Mutations in a minibinder designed against pterin-4-alpha-carbinolamine dehydratase

The target was pterin-4-alpha-carbinolamine dehydratase, with the sequence: MSTLNQAHCEACSAGAPQVSEAELPELLRQIPDWNIEVRDSVMQLEKVFLFKNFKFALAFTNAVGEIAEAEGHHPGLLTEWGKVTVTWWSHSIKGLHRNDFIMAARTDEVAAKAEGRK

The starting minibinder had the sequence: DEIARILRLFLRIAEENPGVRIILRNDRRDGERIEFEVDPDGFIVIRYEEGGKELIVRFSREQAEEAIEVMEEVLNQ

Here is the predicted structure of the unmutated complex.
Amino acid sequence: MSTLNQAHCEACSAGAPQVSEAELPELLRQIPDWNIEVRDSVMQLEKVFLFKNFKFALAFTNAVGEIAEAEGHHPGLLTEWGKVTVTWWSHSIKGLHRNDFIMAARTDEVAAKAEGRK
Amino acid sequence: DEIARILRLFLRIAEENPGVRIILRNDRRDGERIEFEVDPDGFIVIRYEEGGKELIVRFSREQAEEAIEVMEEVLNQ
Repeated sequence: MSTLNQAHCEACSAGAPQVSEAELPELLRQIPDWNIEVRDSVMQLEKVFLFKNFKFALAFTNAVGEIAEAEGHHPGLLTEWGKVTVTWWSHSIKGLHRNDFIMAARTDEVAAKAEGRK
Repeated sequence: DEIARILRLFLRIAEENPGVRIILRNDRRDGERIEFEVDPDGFIVIRYEEGGKELIVRFSREQAEEAIEVMEEVLNQ
């Protein structure tokens, strides 16, 4: 299994299969502290990032938005005072694709360099 | 049903990923959620929350697997 934070997103069509249950343990091991959220039967990766204030939370939000644009794969971002909730899933397949794990790993890299973390 | 399916998935993942949680959210009932996690002693904890009320049930892995089998038998009637 390739290191997720070094991989790039691939095109994902509506017919692409979700990651298999057999793949999940290894993929999750590469993105510690991400949880699985199930909403309307759609499995999603979600992590909360805490910051000292809204300014730092907004800056982090924008940084994640930039990697999303660069890879052509986009997350849910909920920015609140001192808190950003990042959610990855593939809308076209209504579930999790390898791209979601790649982007979660890249989100962790952005967070590691972010200022104002709590 | 969906709960049994997710619990089975959780048990498989949790073996290698002790920090992972799976959370089911019911969009049709504000505040309703079911959370699966492993506590420090290795027990499977299921936390049901609705409207500020909480029910916590704690299973050994064996008990959780048996619970899945029972749920599947009832649903196949």

All structures and binding outcomes described here came from computation, and none was measured.

The first mutant carried E16D in the binder's first helix, where E16 lay against target P25 and formed a salt bridge with target R29. Predicted binding was greatly reduced relative to the parent, the best design so far, and no reliable pose emerged. Aspartate is shorter and less suited to a helix, so it may have covered the proline poorly.

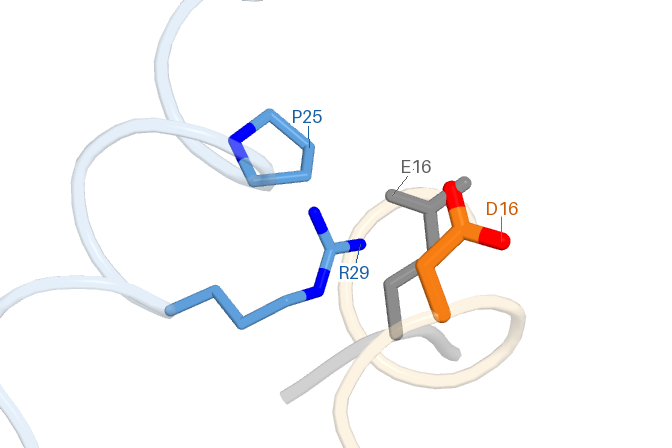
E16D near target P25 and R29, with the old side chain in gray, the new one in orange and target residues in blue. Dashes in these pictures mark polar contacts in a single prediction; only those that persist from model to model count as bonds in the text.

The next mutant combined I6H with R21Y. Helical I6 had only grazed target V38 and M43, while R21, in the binder's first strand, lay against target N35 and made backbone hydrogen bonds with N35 and I36. This mutant was expected to be a much weaker binder. Its placement was uncertain, and neither mutation could be blamed individually.

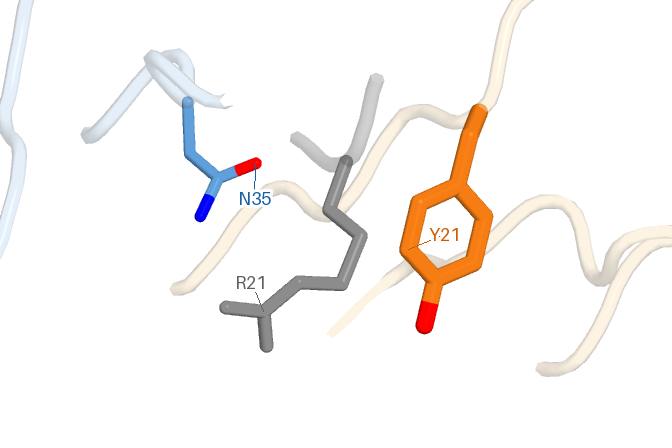
R21Y beside target N35, overlaid on the parent's pose.

D27S altered a binder loop residue that had no persistent contact with the target. It was predicted to impair binding severely. No dependable pose was found, and the parent's contacts offered no explanation.

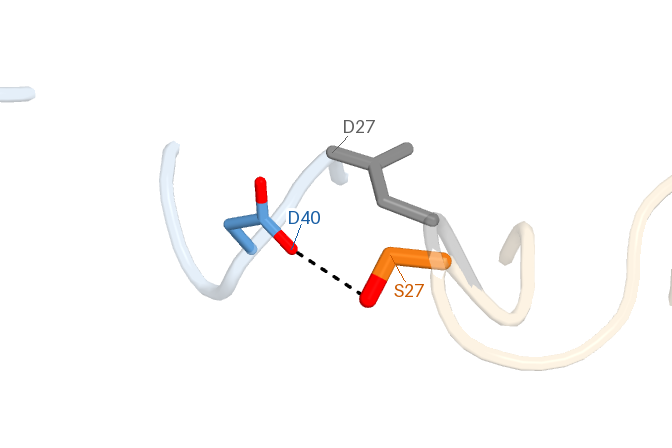
D27S near target D40.

I22R replaced a strand isoleucine that rested on target I36. Predicted binding fell sharply, and the complex could not be modelled with confidence. A charged side chain was probably a poor match for this hydrophobic contact.

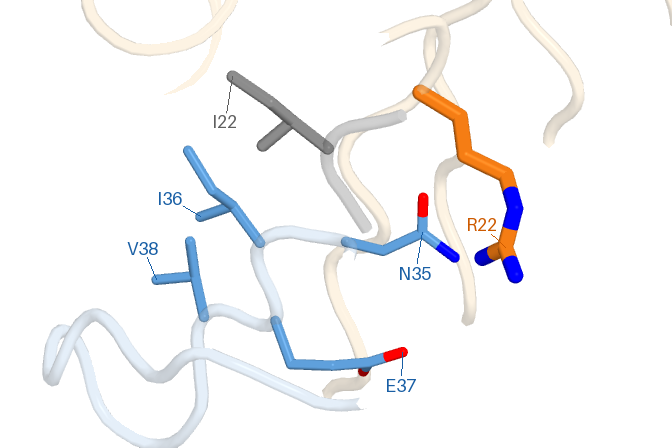
I22R with target N35, I36, E37 and V38, overlaid on the parent's pose.

R21L put leucine in place of the arginine lying against target N35. The mutation was predicted to diminish binding greatly, leaving no credible pose. A branched, nonpolar side chain may have been ill suited to the polar surface there.

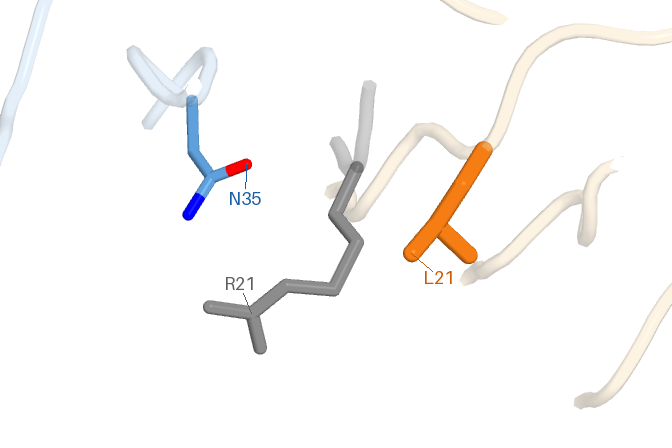
R21L beside target N35, overlaid on the parent's pose.

R21K exchanged the same arginine, still paired with target N35 and I36, for another basic residue. This mutant was expected to be a much stronger binder and became the parent. K21 kept the arginine's contacts. Nearby, binder N17 gained a hydrogen bond to the backbone of target R29 and stopped packing against target P25, while binder E16 lost its salt bridge. The slimmer lysine may have let this region settle differently, although the contacts did not clearly account for so large a gain.

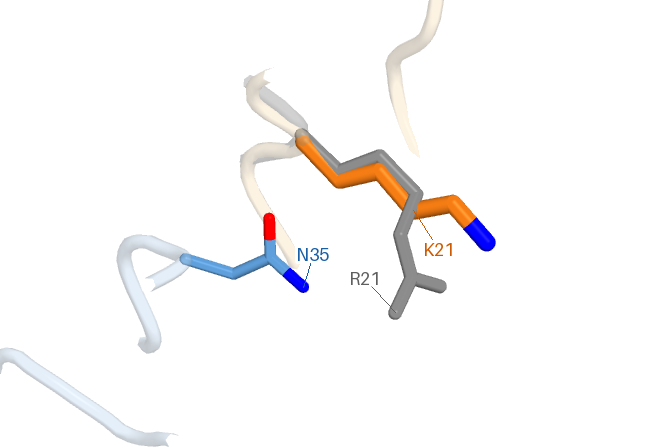
R21K beside target N35.

K21E and I23T were then introduced together. K21 lay against target N35, and I23 rested on target E37 while pairing its backbone with target I36 and V38. Predicted binding was far poorer, with no trustworthy pose. Reversing a charge near the acidic target surface or shrinking the side chain over E37 could each have been responsible.

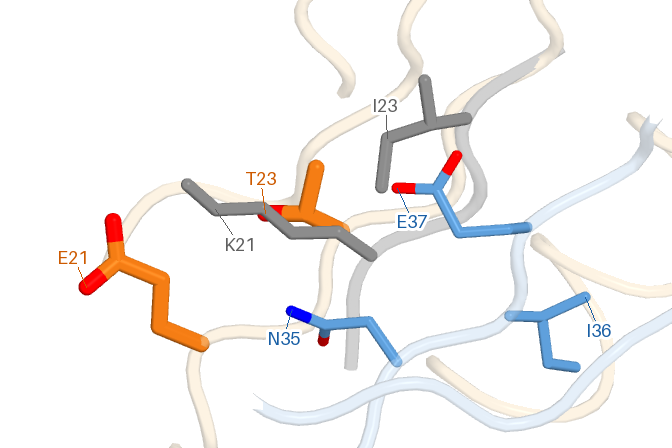
K21E and I23T with target N35, I36 and E37, overlaid on the parent's pose.

L24E placed an acid in the binder strand, where leucine had contacted target V38. Predicted binding was essentially unchanged, and the parent was kept. The glutamate still lay against V38, presumably through its methylene groups, although binder E2 lost its hydrogen bond to target S41.

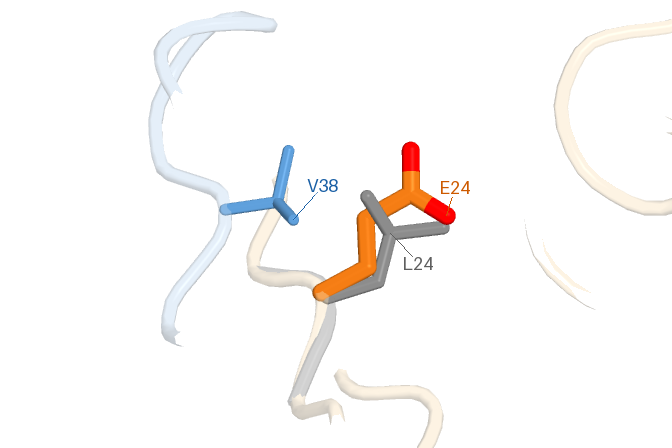
L24E beside target V38.

Another mutant paired L9F with K21M. Helical L9 sat among target E21, L24 and M43, and K21 lay against target N35. The pair was predicted to impair binding greatly and gave no settled pose. Phenylalanine may have crowded the leucine's site, or the lysine's charge may have been missed.

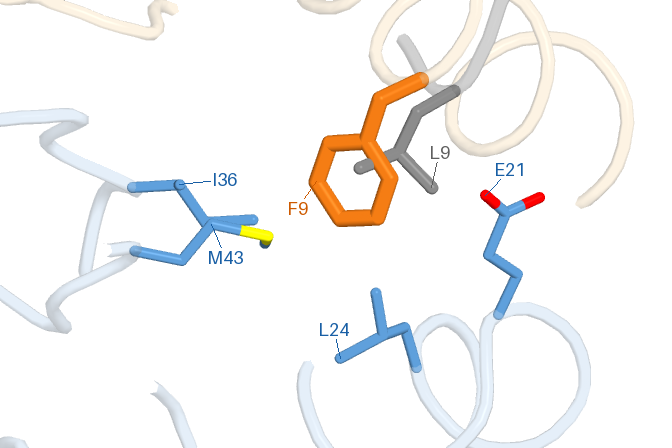
L9F with target E21, L24, I36 and M43, overlaid on the parent's pose.

N17D changed the binder loop asparagine that touched target L28 and hydrogen-bonded to the backbone of target P25 and R29. The mutant was expected to be a far weaker binder and could not be placed reliably. The asparagine amide can donate hydrogen bonds to backbone carbonyls, whereas a carboxylate cannot, which probably explained the loss.

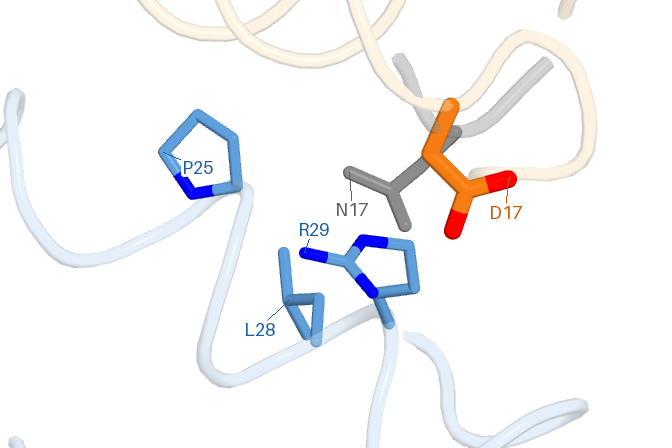
N17D with target P25, L28 and R29, overlaid on the parent's pose.

R12S shortened a helix residue that lay against target E21 and formed a salt bridge with it. Predicted binding stayed about the same, so the mutation was not retained. The serine merely brushed target P25, and binder D27 came against target D40. The exposed salt bridge apparently contributed little.

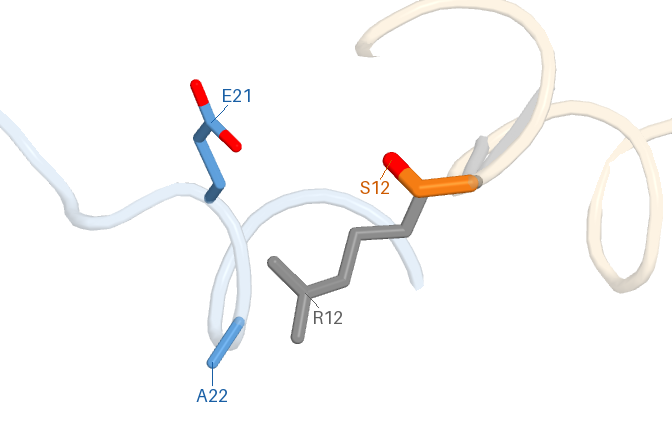
R12S near target E21 and A22.

R12F replaced that same partner of target E21 with an aromatic residue. It was predicted to improve binding and was carried forward. F12 lay across target A22 and P25, and binder E16 regained its salt bridge with target R29. Since serine had made no difference, the benefit probably came from covering this small nonpolar patch on the target helix.

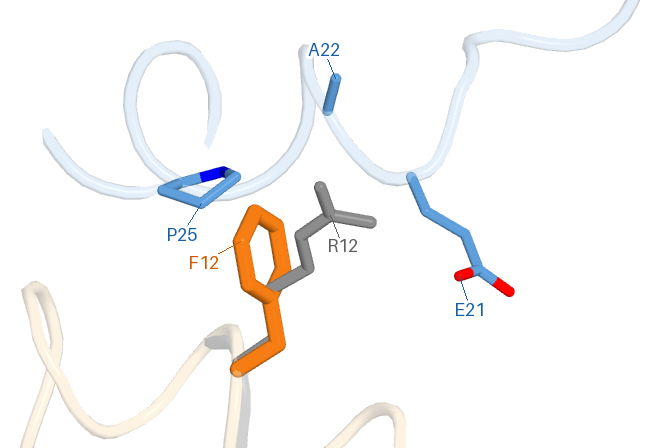
R12F with target E21, A22 and P25.

E2L and V20T were made together. E2, near the start of the binder helix, hydrogen-bonded to target S41, and the loop residue V20 grazed target W34 and N35. Predicted binding was little changed, and the parent remained. L2 only brushed S41, while T20 lightly touched target L28, W34 and N35, suggesting that both positions were peripheral.

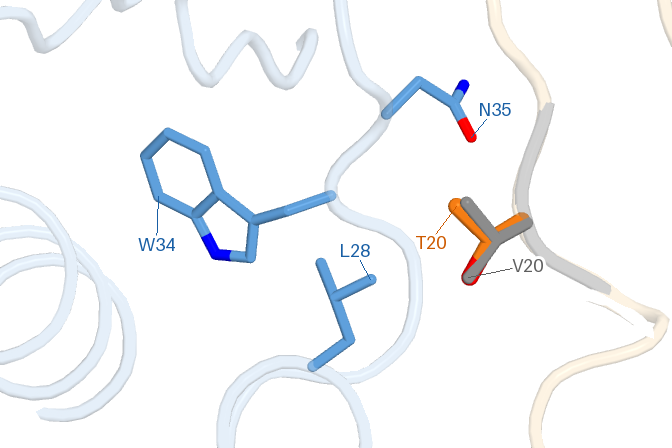
V20T near target L28, W34 and N35.

K21H put a ring in place of the lysine lying against target N35. Predicted binding was greatly reduced. H21 kept the backbone pairing with target I36 but lost both the packing and the hydrogen bond with N35, while binder N17 returned to packing against target P25. Taken with the earlier mutants, this suggested a need for a slender, flexible, positively charged side chain.

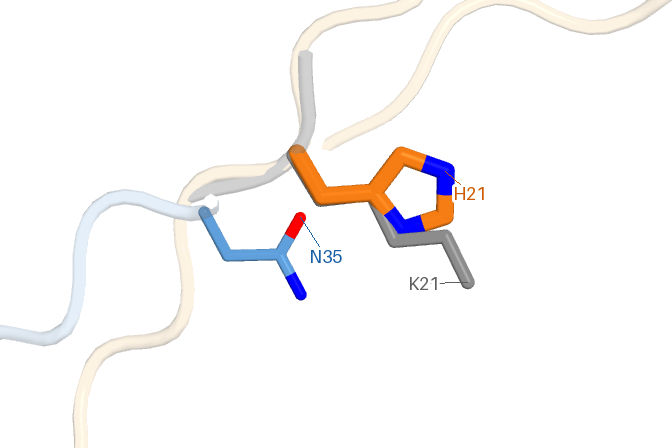
K21H beside target N35.

G19E added a side chain to a binder loop glycine that scarcely reached target N35. No real change in binding was predicted, and the glycine was kept. The glutamate made equally slight contact, consistent with a position largely outside the interface.

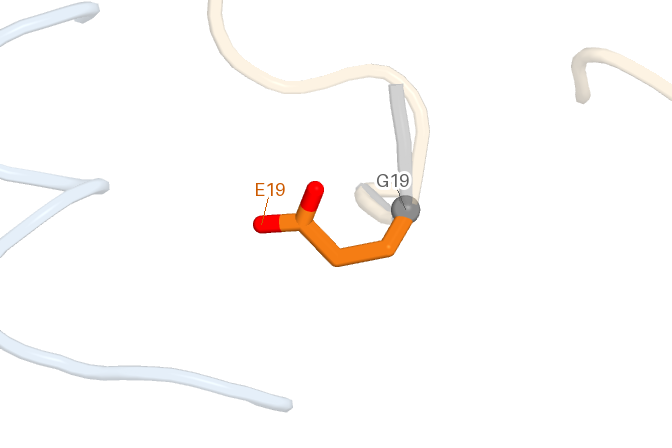
G19E, with no target residue close enough to be drawn.

E16F removed the glutamate that rested on target P25 and paired with target R29. The mutant was expected to bind about as well as the parent and was not adopted. F16 still covered P25. Binder N17 lost its hydrogen bond to R29 but packed against P25, and binder V20 met target L28. Given the earlier aspartate result, reaching the proline seemed to matter more than carrying a negative charge.

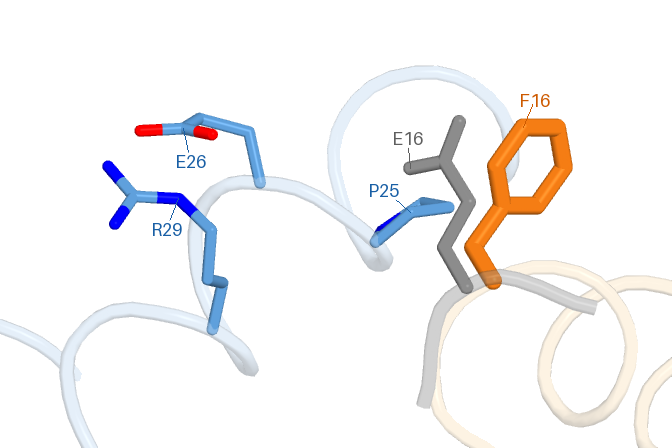
E16F with target P25, E26 and R29.

L24I was next combined with D27S. Binder L24 contacted target V38, and D27 in this parent sat near the like-charged target D40. Together they were predicted to boost binding, and the mutant became the parent. I24 remained on V38, while S27 hydrogen-bonded to D40, including through backbone. Binder R25 extended the backbone pairing to D40, and binder E2 and I6 settled against target S41 and V38, respectively. Relief of charge repulsion and the strand preference of isoleucine were both plausible causes. Neither mutation could take the credit alone, particularly as D27S had greatly reduced predicted binding in the starting design.

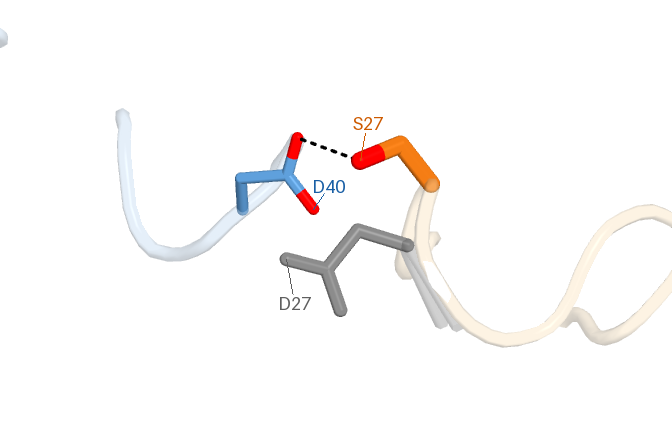
D27S beside target D40.

V20I enlarged the binder loop valine that lightly touched target W34 and N35. Predicted binding was effectively unchanged, and the parent was kept. I20 reached target L28, but this contact at the rim apparently added little.

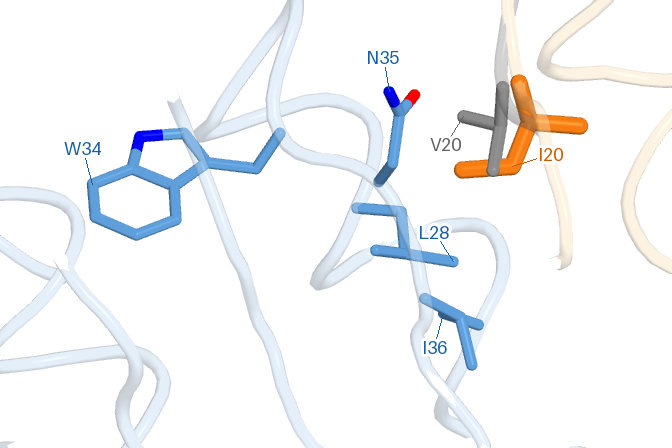
V20I with target L28, W34, N35 and I36.

The best design overall carried R12F, R21K, L24I and D27S. It was expected to be a much stronger binder than the starting design, and its interface was modelled with confidence. Its sequence was: DEIARILRLFLFIAEENPGVKIIIRNSRRDGERIEFEVDPDGFIVIRYEEGGKELIVRFSREQAEEAIEVMEEVLNQ

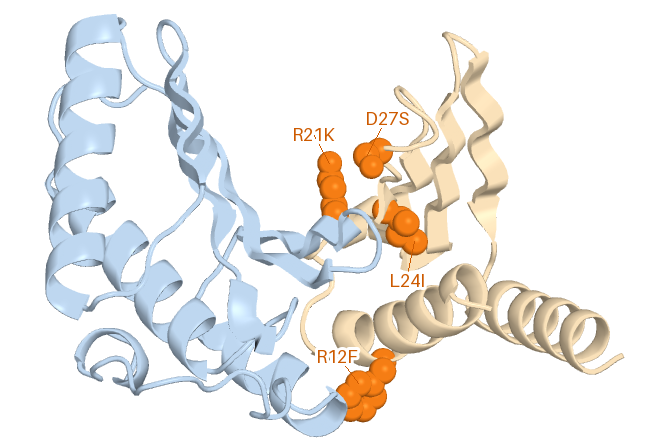
The final complex, with the target in pale blue, the binder in pale orange and side chains that differ from the start as orange spheres.

The predictions favored a binder whose strand, from position 21 to 25, paired with the target backbone from N35 to D40. Along that strand they favored lysine at 21 against target N35 and isoleucine at 22 against target I36, with I23 and R25 retained over target E37. Position 24 was more tolerant, and isoleucine there with serine at 27, beside target D40, was favored as a pair. On the binder helix, the preferred design kept aliphatic L9 and I13 against target L24 and its neighbors, placed an aromatic residue at 12 over target A22 and P25, and had a side chain at 16 large enough to cover P25. The following loop called for asparagine at 17 to hydrogen-bond to the target backbone. The salt bridges from binder positions 12 and 16 appeared dispensable, and positions 2, 19 and 20 accepted the changes tried. The predictions argued against aspartate at 16 or 17, arginine at 22, leucine or histidine at 21, and serine at 27 without the accompanying mutations.